# Side-chain substitutions in a minibinder against 4-hydroxy-3-methylbut-2-enyl diphosphate reductase

The starting design was a 66-residue minibinder that laid two helices across a largely β-stranded surface of Bacteroidales 4-hydroxy-3-methylbut-2-enyl diphosphate reductase. All structures and binding effects described here were predicted computationally, not measured.

Target sequence: MIKRSYIYLSFIILSLLTGCVEKSGYYDDGQQEIIDNLTKNKGWERSYHMTSYDGRECDVYELWVFKSDATGSRKYVWNYDDGEVSENMGYFRWSFTIPNFKIIYMDSGLYWEIKQLTTDKLHIYETYDDPITVPGKDYREYREYKSLPLSTK

Starting design: QREREAAEIRRLYQAMESLLPELDIIAQNLAYESDGPAAAREALEEINELIRRLRRAKFDFRERRR

Folding the sequences together gives this model.
């Protein structure tokens, strides 16, 4: 009546049934470190200069915030050389696509492939192609973000 | 003549660079309004494809400078 294969099969089936409830938040130490580095700050910032479509020179500021509840926000600030300032604030949901937590997917269709993530740095390749199914494309945009920590010592 | 073409290519590259964040924002806003009607999901996929094509074109323009 009690076969070990039934016991193992029951565990496998139960695991599959709870697959959509990874809400427990149990992660190994490497995964937890990645989550903590990504989410435990005031955000990730990047600044650069560009020439806008209309010919004006512009300094752009980005601030990206990832929250542990799998939501986030993103702010752009454009400072044009004629004194105009434009801002856009948006929100997104995010997840990791593979168990090593090296690829962030955002619900807009955007992928960030993590090249480096520490408490201070988030360096990524950005693309709208899944890096697993469309690998090695040089058209991915490399970007470096710096941390805004929650507090200083 | 070649100088004029190079300036035009630079302007096109700059235009792609300045418009891409706006497309990213549209895709993000559309997606975040949640699992809306099927039409919203179809619109998101169309925008994603446009962004992919534009990013590839921008990269190809950059490679021509090599």
């Amino acid at each position: 009546m009690i076969k070990r294969s039934y016991i193992y099969l029951s565990f496998i089936i139960l695991s599959l049934l709870t697959g959509c409830v990874e809400k427990s938040g149990y992660y190994d130490d490497g995964q937890q470190e990645i989550i903590d580095n990504l989410t435990k700050n005031k955000g990730w910032e990047r600044s650069y200069h560009m020439t806008s479509y209309d010919g004006r020179e512009c300094d752009v500021y980005e601030l990206w915030v990832f929250k542990s509840d799998a939501t986030g926000s993103r702010k752009y600030v454009w400072n044009y050389d004629d004194g105009e300032v434009s801002e856009n604030m948006g929100y997104f949901r995010w997840s990791f696509t593979i168990p090593n937590f090296k690829i962030i997917y955002m619900d807009s269709g955007l992928y960030w492939e993590i090249k480096q993530l520490t408490t201070d740095k988030l360096h990524i390749y950005e693309t709208y192609d899944d890096p697993i199914t469309v690998p090695g494309k040089d058209y991915r945009e490399y970007r470096e973000y710096k941390s805004l920590p929650l507090s200083t010592k | 003549q070649r100088e004029r073409e190079a300036a035009e290519i630079r302007r096109l590259y700059q235009a792609m660079e300045s418009l891409l964040p706006e497309l990213d924002i549209i895709a993000q806003n559309l997606a975040y309004e949640s699992d809306g009607p099927a039409a919203a999901r179809e619109a998101l996929e169309e925008i994603n494809e446009l962004i992919r094509r534009l990013r590839r074109a921008k990269f190809d323009f950059r490679e021509r400078r090599r």

Helix 1 ran from target T51 and Y53, over Y76 and W78, to Y91, F92 and R93. Helix 2 lay along target S108, Y128 and D129 and reached D138, Y139 and E141. Each step was compared with the reference, the best design up to that point.

## 1. R56->V

Computed against the reference, R56->V was negative for binding. Valine kept the helix 2 contact with target Y139, so the contacts offered no clear explanation, although β-branched residues generally suit helices less well than arginine.

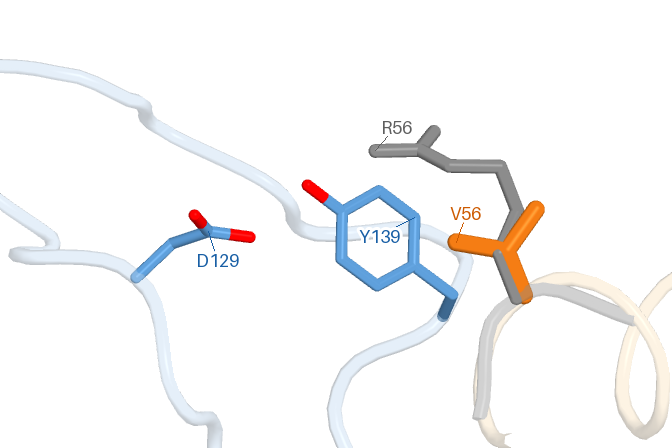
R56->V near target D129 and Y139, with the old side chain gray, the new one orange and target residues blue. These views use one predicted model apiece and draw its polar contacts as dashes; the text counts only contacts that most of the models share.

## 2. L19->N + N48->A

L19->N + N48->A was predicted to render the binder far less potent, and no reliable bound arrangement emerged. Binder L19 had only grazed target Y53, whereas N48 had hydrogen-bonded to the target's S108 backbone and rested against Y128. Alanine's inability to form that bond was a plausible cause, but the substitutions were not separated.

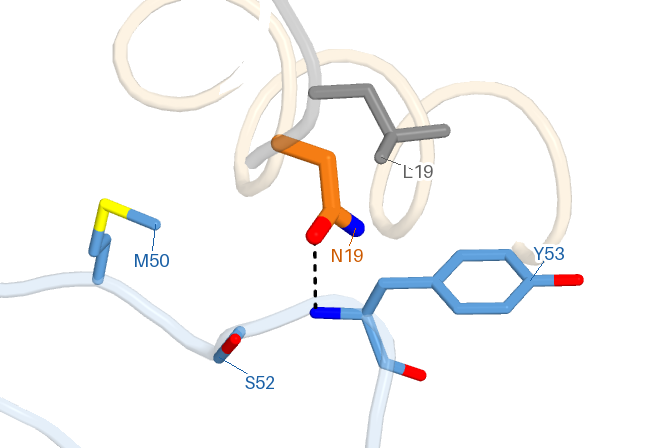
L19->N beside target M50, S52 and Y53.

## 3. R52->Y

Scoring R52->Y suggested much poorer binding, and the model could not place the binder with confidence. In helix 2, arginine had lain against target Y128 and D129, hydrogen-bonding to the backbone of the former and forming a salt bridge with the latter. Tyrosine offered neither its charge nor its flexibility.

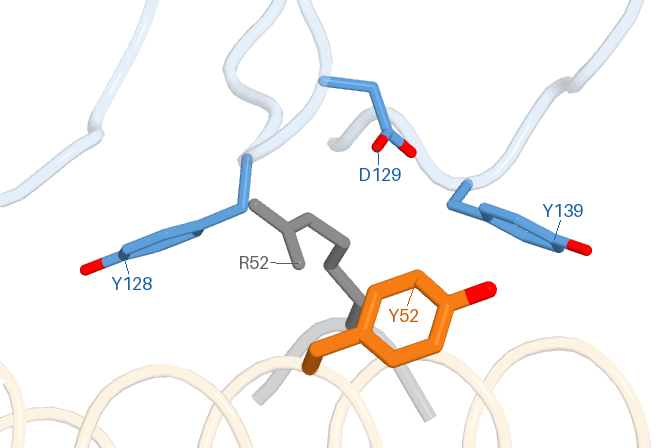
R52->Y with target Y128, D129 and Y139.

## 4. A15->L + R52->N

The main finding for A15->L + R52->N was a weaker predicted interaction. Leucine made fuller contact with target Y53, while binder S18 lost target M50. Asparagine preserved the backbone bond to target Y128 but replaced the D129 salt bridge with a neutral hydrogen bond, perhaps an incomplete substitute.

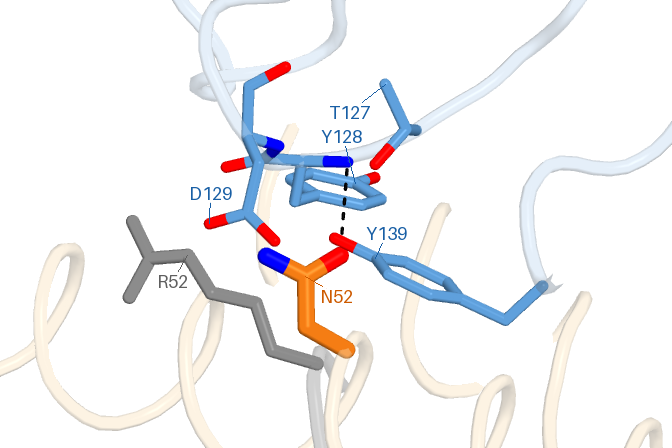
R52->N with target T127, Y128, D129 and Y139.

## 5. R52->L + R56->Y

R52->L + R56->Y probably impaired binding severely, according to the model. Leucine still lay against target Y128 and D129 but could form neither polar interaction. The new tyrosine stayed on target Y139 and hydrogen-bonded to D129, which apparently did not compensate.

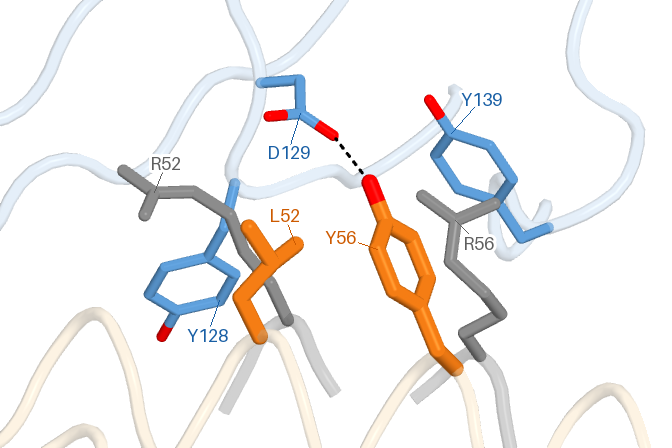
R52->L + R56->Y with target Y128, D129 and Y139.

## 6. Q14->N

In the computed comparison, Q14->N was essentially flat for binding and was not retained. The shorter amide still reached target T51. Nearby, binder S18 lost contact with target M50 and S52, suggesting some tolerance at this end of helix 1.

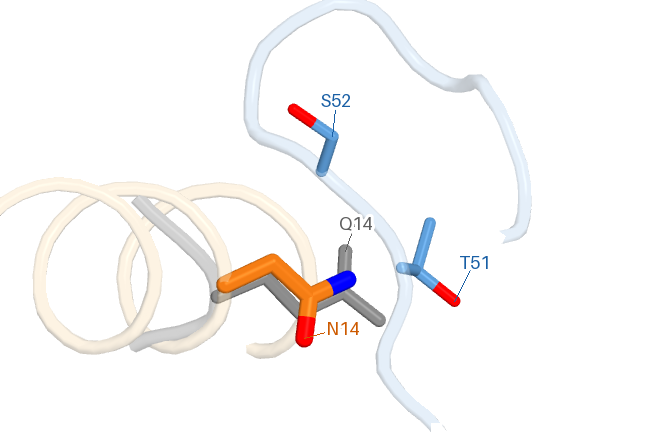
Q14->N beside target T51 and S52.

## 7. E17->M + N48->I

E17->M + N48->I was expected to leave the binder much less potent. Methionine made no persistent contact where glutamate had brushed target M50. Isoleucine remained against target Y128 but lost the bond to the S108 backbone. As in step 2, this implicated the binder's N48 amide without isolating it.

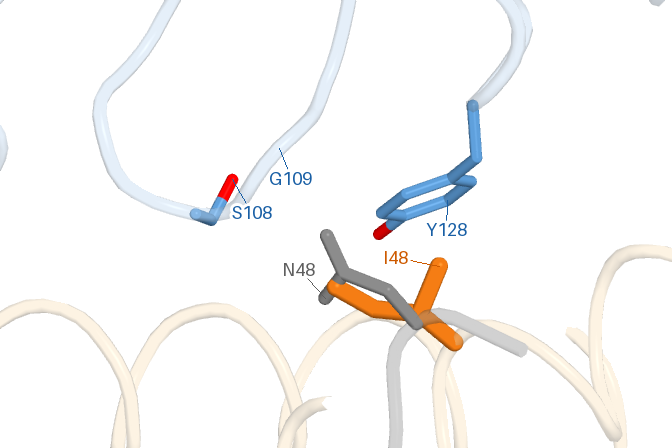
N48->I with target S108, G109 and Y128.

## 8. I51->L + F59->Y

Scoring I51->L + F59->Y pointed to poorer predicted binding. Both helix 2 positions kept their partners, target Y128 for leucine and D138 and Y139 for tyrosine. Elsewhere, binder D24 gained a salt bridge to target R74, while binder I25 and N48 lost target W78 and Y128, respectively. These mixed shifts identified no single cause.

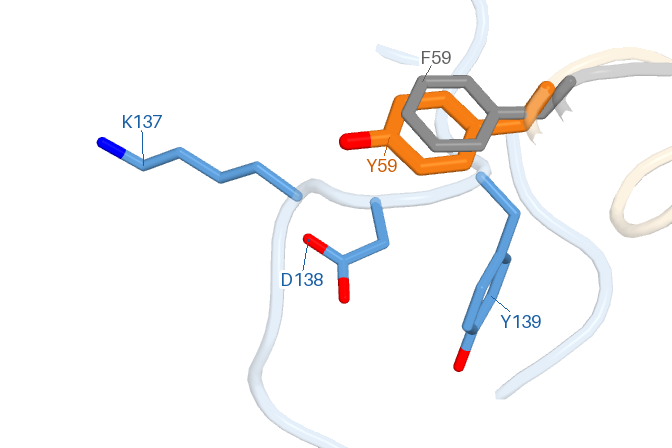
F59->Y with target K137, D138 and Y139.

## 9. R52->A

R52->A greatly weakened the predicted interaction, leaving no dependable model of the complex. Alanine added no bulk that might clash, so the loss most likely reflected removal of arginine's interactions with target Y128 and D129.

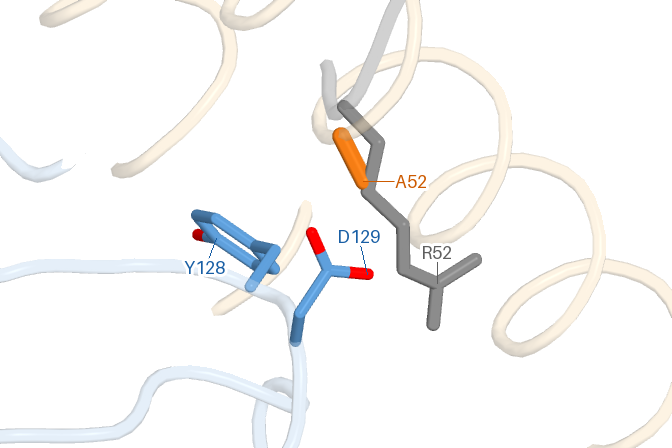
R52->A beside target Y128 and D129.

## 10. D24->Q

D24->Q was predicted to impair binding sharply. Glutamine removed the like-charge pairing with target E126, kept the hydrogen bond to Y128 and added one to R74. However, binder Q14, S18 and P21 lost target T51, S52 and Y76, respectively. The longer side chain may have shifted helix 1, outweighing the local gains.

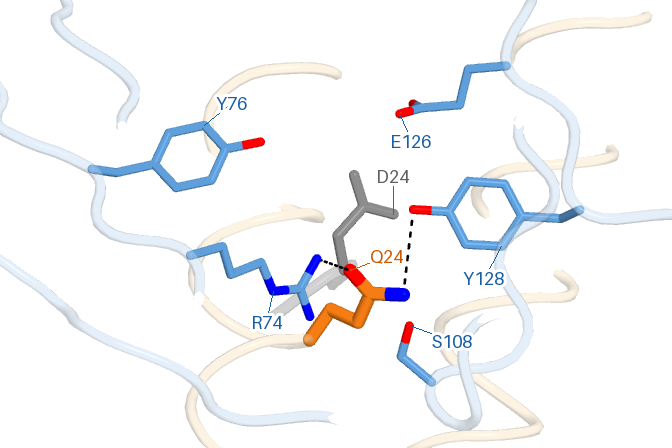
D24->Q among target R74, Y76, S108, E126 and Y128.

## 11. R52->E + R62->W

Computed relative to the reference, R52->E + R62->W was strongly negative for binding, and the binder's placement became uncertain. Binder R62 had made no lasting target contact. The likelier cause was glutamate, which put a negative charge where arginine had paired with target D129, although tryptophan could have contributed.

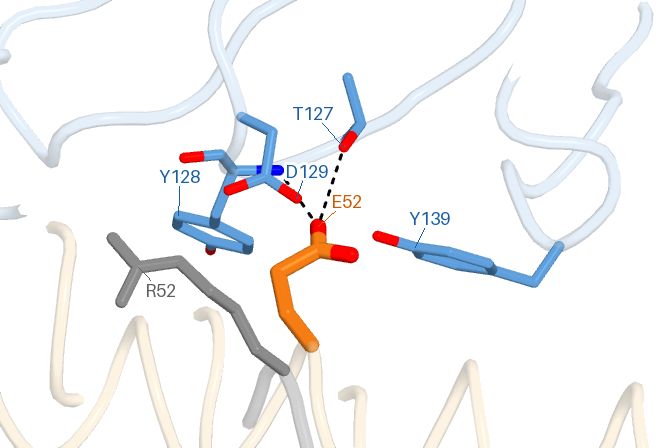
R52->E with target T127, Y128, D129 and Y139.

## 12. R52->S

R52->S rendered the binder far less potent in the prediction. Serine hydrogen-bonded to target D129 but lost the salt bridge and all contact with target Y128. A small polar group was apparently insufficient here.

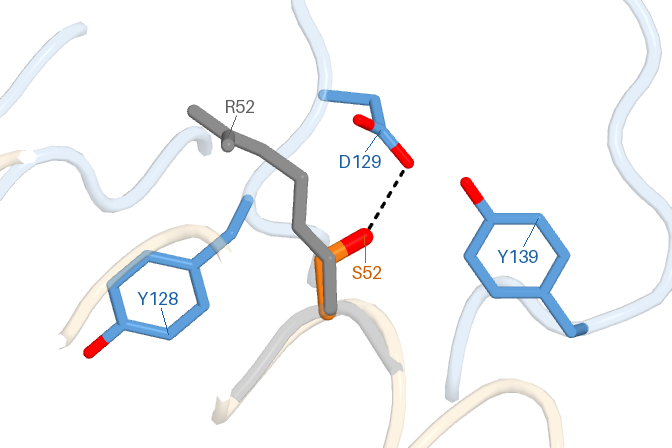
R52->S with target Y128, D129 and Y139.

## 13. Y32->W

Scoring Y32->W suggested better binding, and this design became the reference. Near the end of helix 1, tryptophan lay against target Y91, F92 and R93 as tyrosine had, although the backbone hydrogen bond to R93 was absent. With no new partners, the gain may have come from the larger ring covering this aromatic patch more fully.

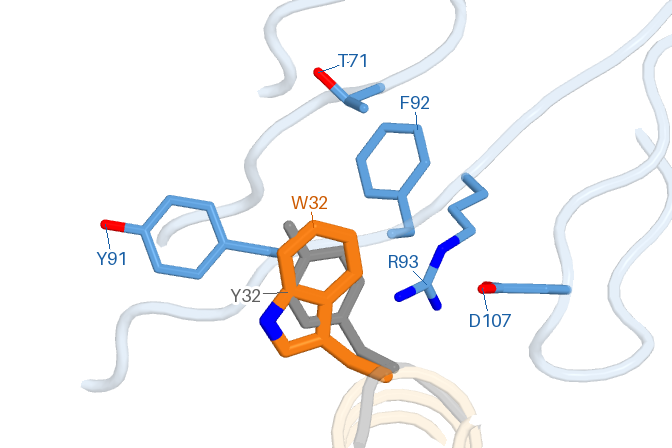
Y32->W with target T71, Y91, F92, R93 and D107.

## 14. Q28->W

The principal result for Q28->W was a weaker modelled interaction. Tryptophan reached target W64, Y76 and S108, hydrogen-bonding to the last, but gave up glutamine's bond to R74 and its contacts with Y91 and F92. Binder P21 and I25 also lost target Y76, suggesting that the bulky ring disturbed its neighbours.

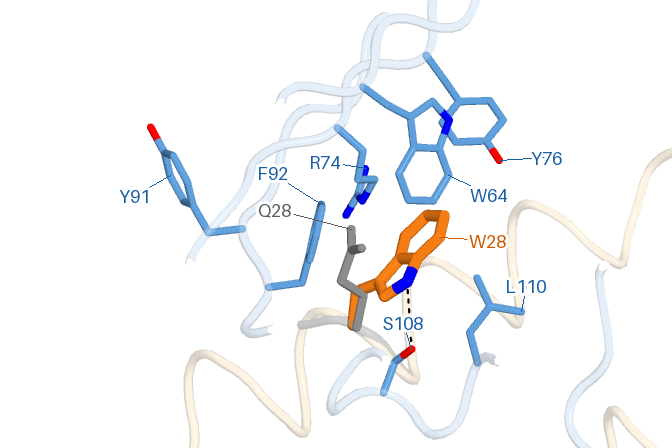
Q28->W among target W64, R74, Y76, Y91, F92 and S108.

## 15. I25->V

I25->V probably made little difference to predicted binding and was not adopted. Valine kept target Y76 and N88 but no longer reached W78, so that contact appeared dispensable at this helix 1 position.

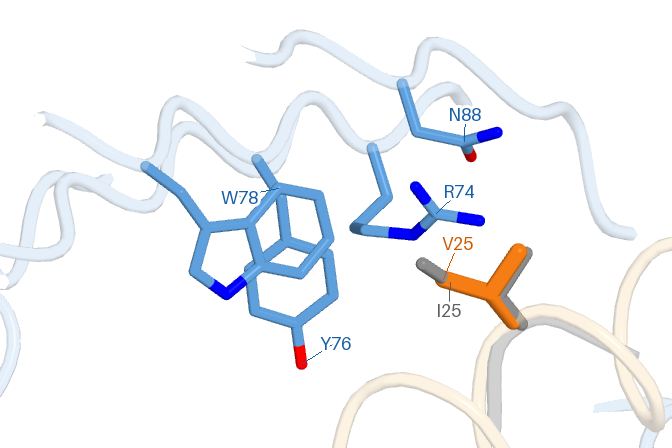
I25->V with target R74, Y76, W78 and N88.

## 16. Q28->M + R55->D

The computed effect of Q28->M + R55->D on binding was strongly negative. Methionine touched target W64, R74, F92 and S108 but lost the hydrogen bond to R74. Aspartate stayed against target Y128 but forfeited the salt bridge to E126, and binder R52 lost close packing with target D129. Either substitution could have been responsible.

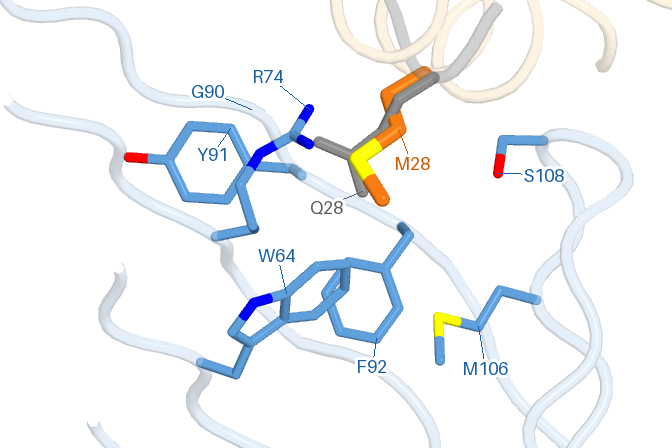
Q28->M among target W64, R74, Y91, F92 and S108.

## 17. D35->Q

D35->Q was expected to make the binder less potent. This binder loop position only skimmed target R93 before and after, so the contacts did not explain the result. A lost longer-range attraction to that arginine was one possibility.

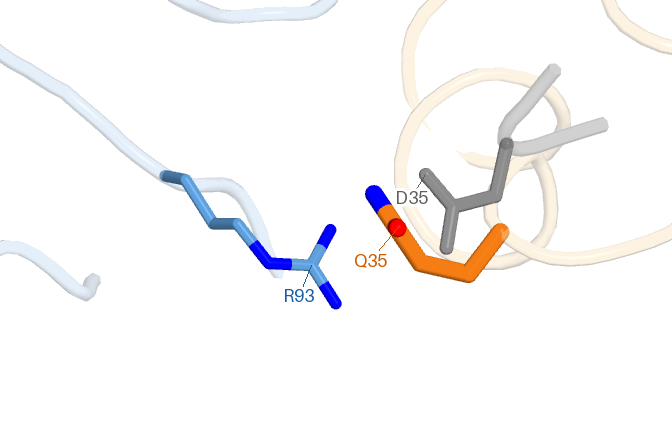
D35->Q near target R93.

## 18. F59->N

Scoring F59->N suggested roughly unchanged binding, and the reference stood. Asparagine exchanged phenylalanine's packing against target D138 and Y139 for a hydrogen bond to the D138 backbone, apparently an even trade.

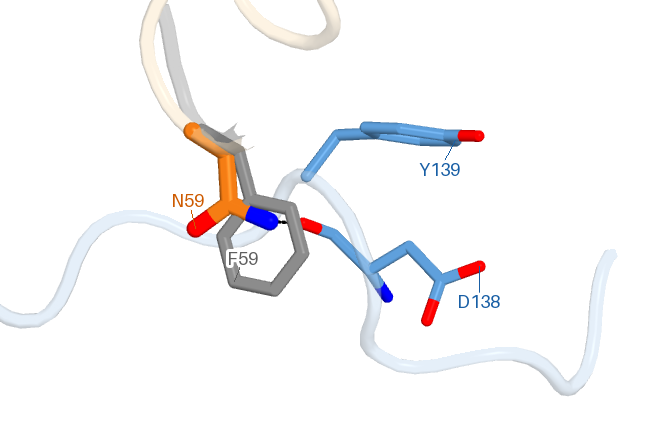
F59->N with target D138 and Y139.

## 19. P21->M + F59->H

P21->M + F59->H strengthened the predicted interaction, and both were carried forward. Proline had touched only target Y76, whereas methionine spread across Y48, M50, Y76 and W78 and should also suit a helix better. Histidine combined ring contact against target D138 and Y139 with a hydrogen bond to the D138 backbone. Both changes were plausible contributors, but neither was tested alone.

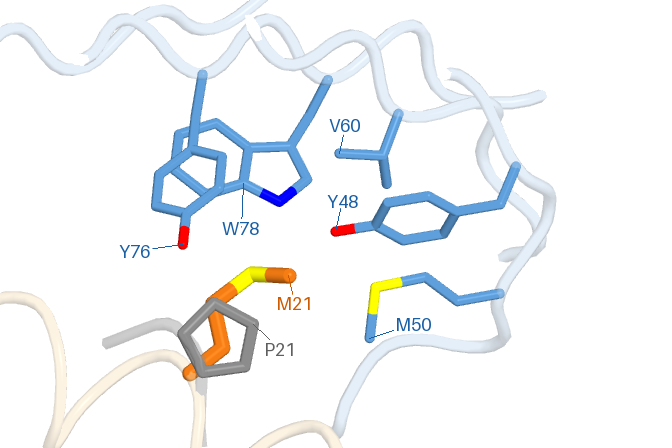
P21->M among target Y48, M50, V60, Y76 and W78.

## The final design and the target's preferences

The best design carried P21->M + Y32->W + F59->H. It was predicted to bind far better than the starting design, with a confidently modelled interface in which binder W32 also made the backbone hydrogen bond to target R93.

Final design: QREREAAEIRRLYQAMESLLMELDIIAQNLAWESDGPAAAREALEEINELIRRLRRAKHDFRERRR

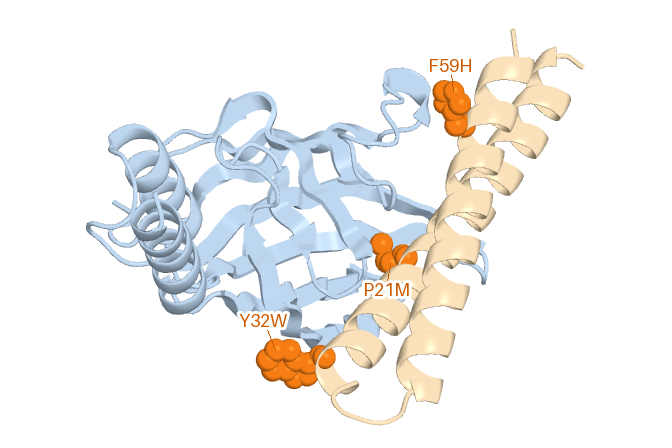
The final complex, with the target pale blue, the binder pale orange and side chains differing from the start as orange spheres.

On helix 2, the predictions most clearly favored arginine at binder position 52, presumably because it engaged both the target's Y128 backbone and D129. Every design lacking it fared worse. Paired substitutions gave more tentative support to binder N48, bonded to target S108, and binder R55, paired with target E126. Binder position 59 accepted either a ring or a hydrogen-bond donor at target D138, and histidine supplied both.

On helix 1, the predictions favored tryptophan at position 32 against target Y91, F92 and R93 and, less certainly, flexible, hydrophobic methionine at position 21 among the target's aromatic residues. Positions 14 and 25 tolerated slightly shorter side chains. The predictions argued against replacing binder D24 or D35 with glutamine, R56 with valine, or Q28 with large hydrophobic residues that lost its bond to target R74. Overall, they favored fuller coverage of the target's aromatic patches while the central hydrogen bonds and salt bridges stayed intact.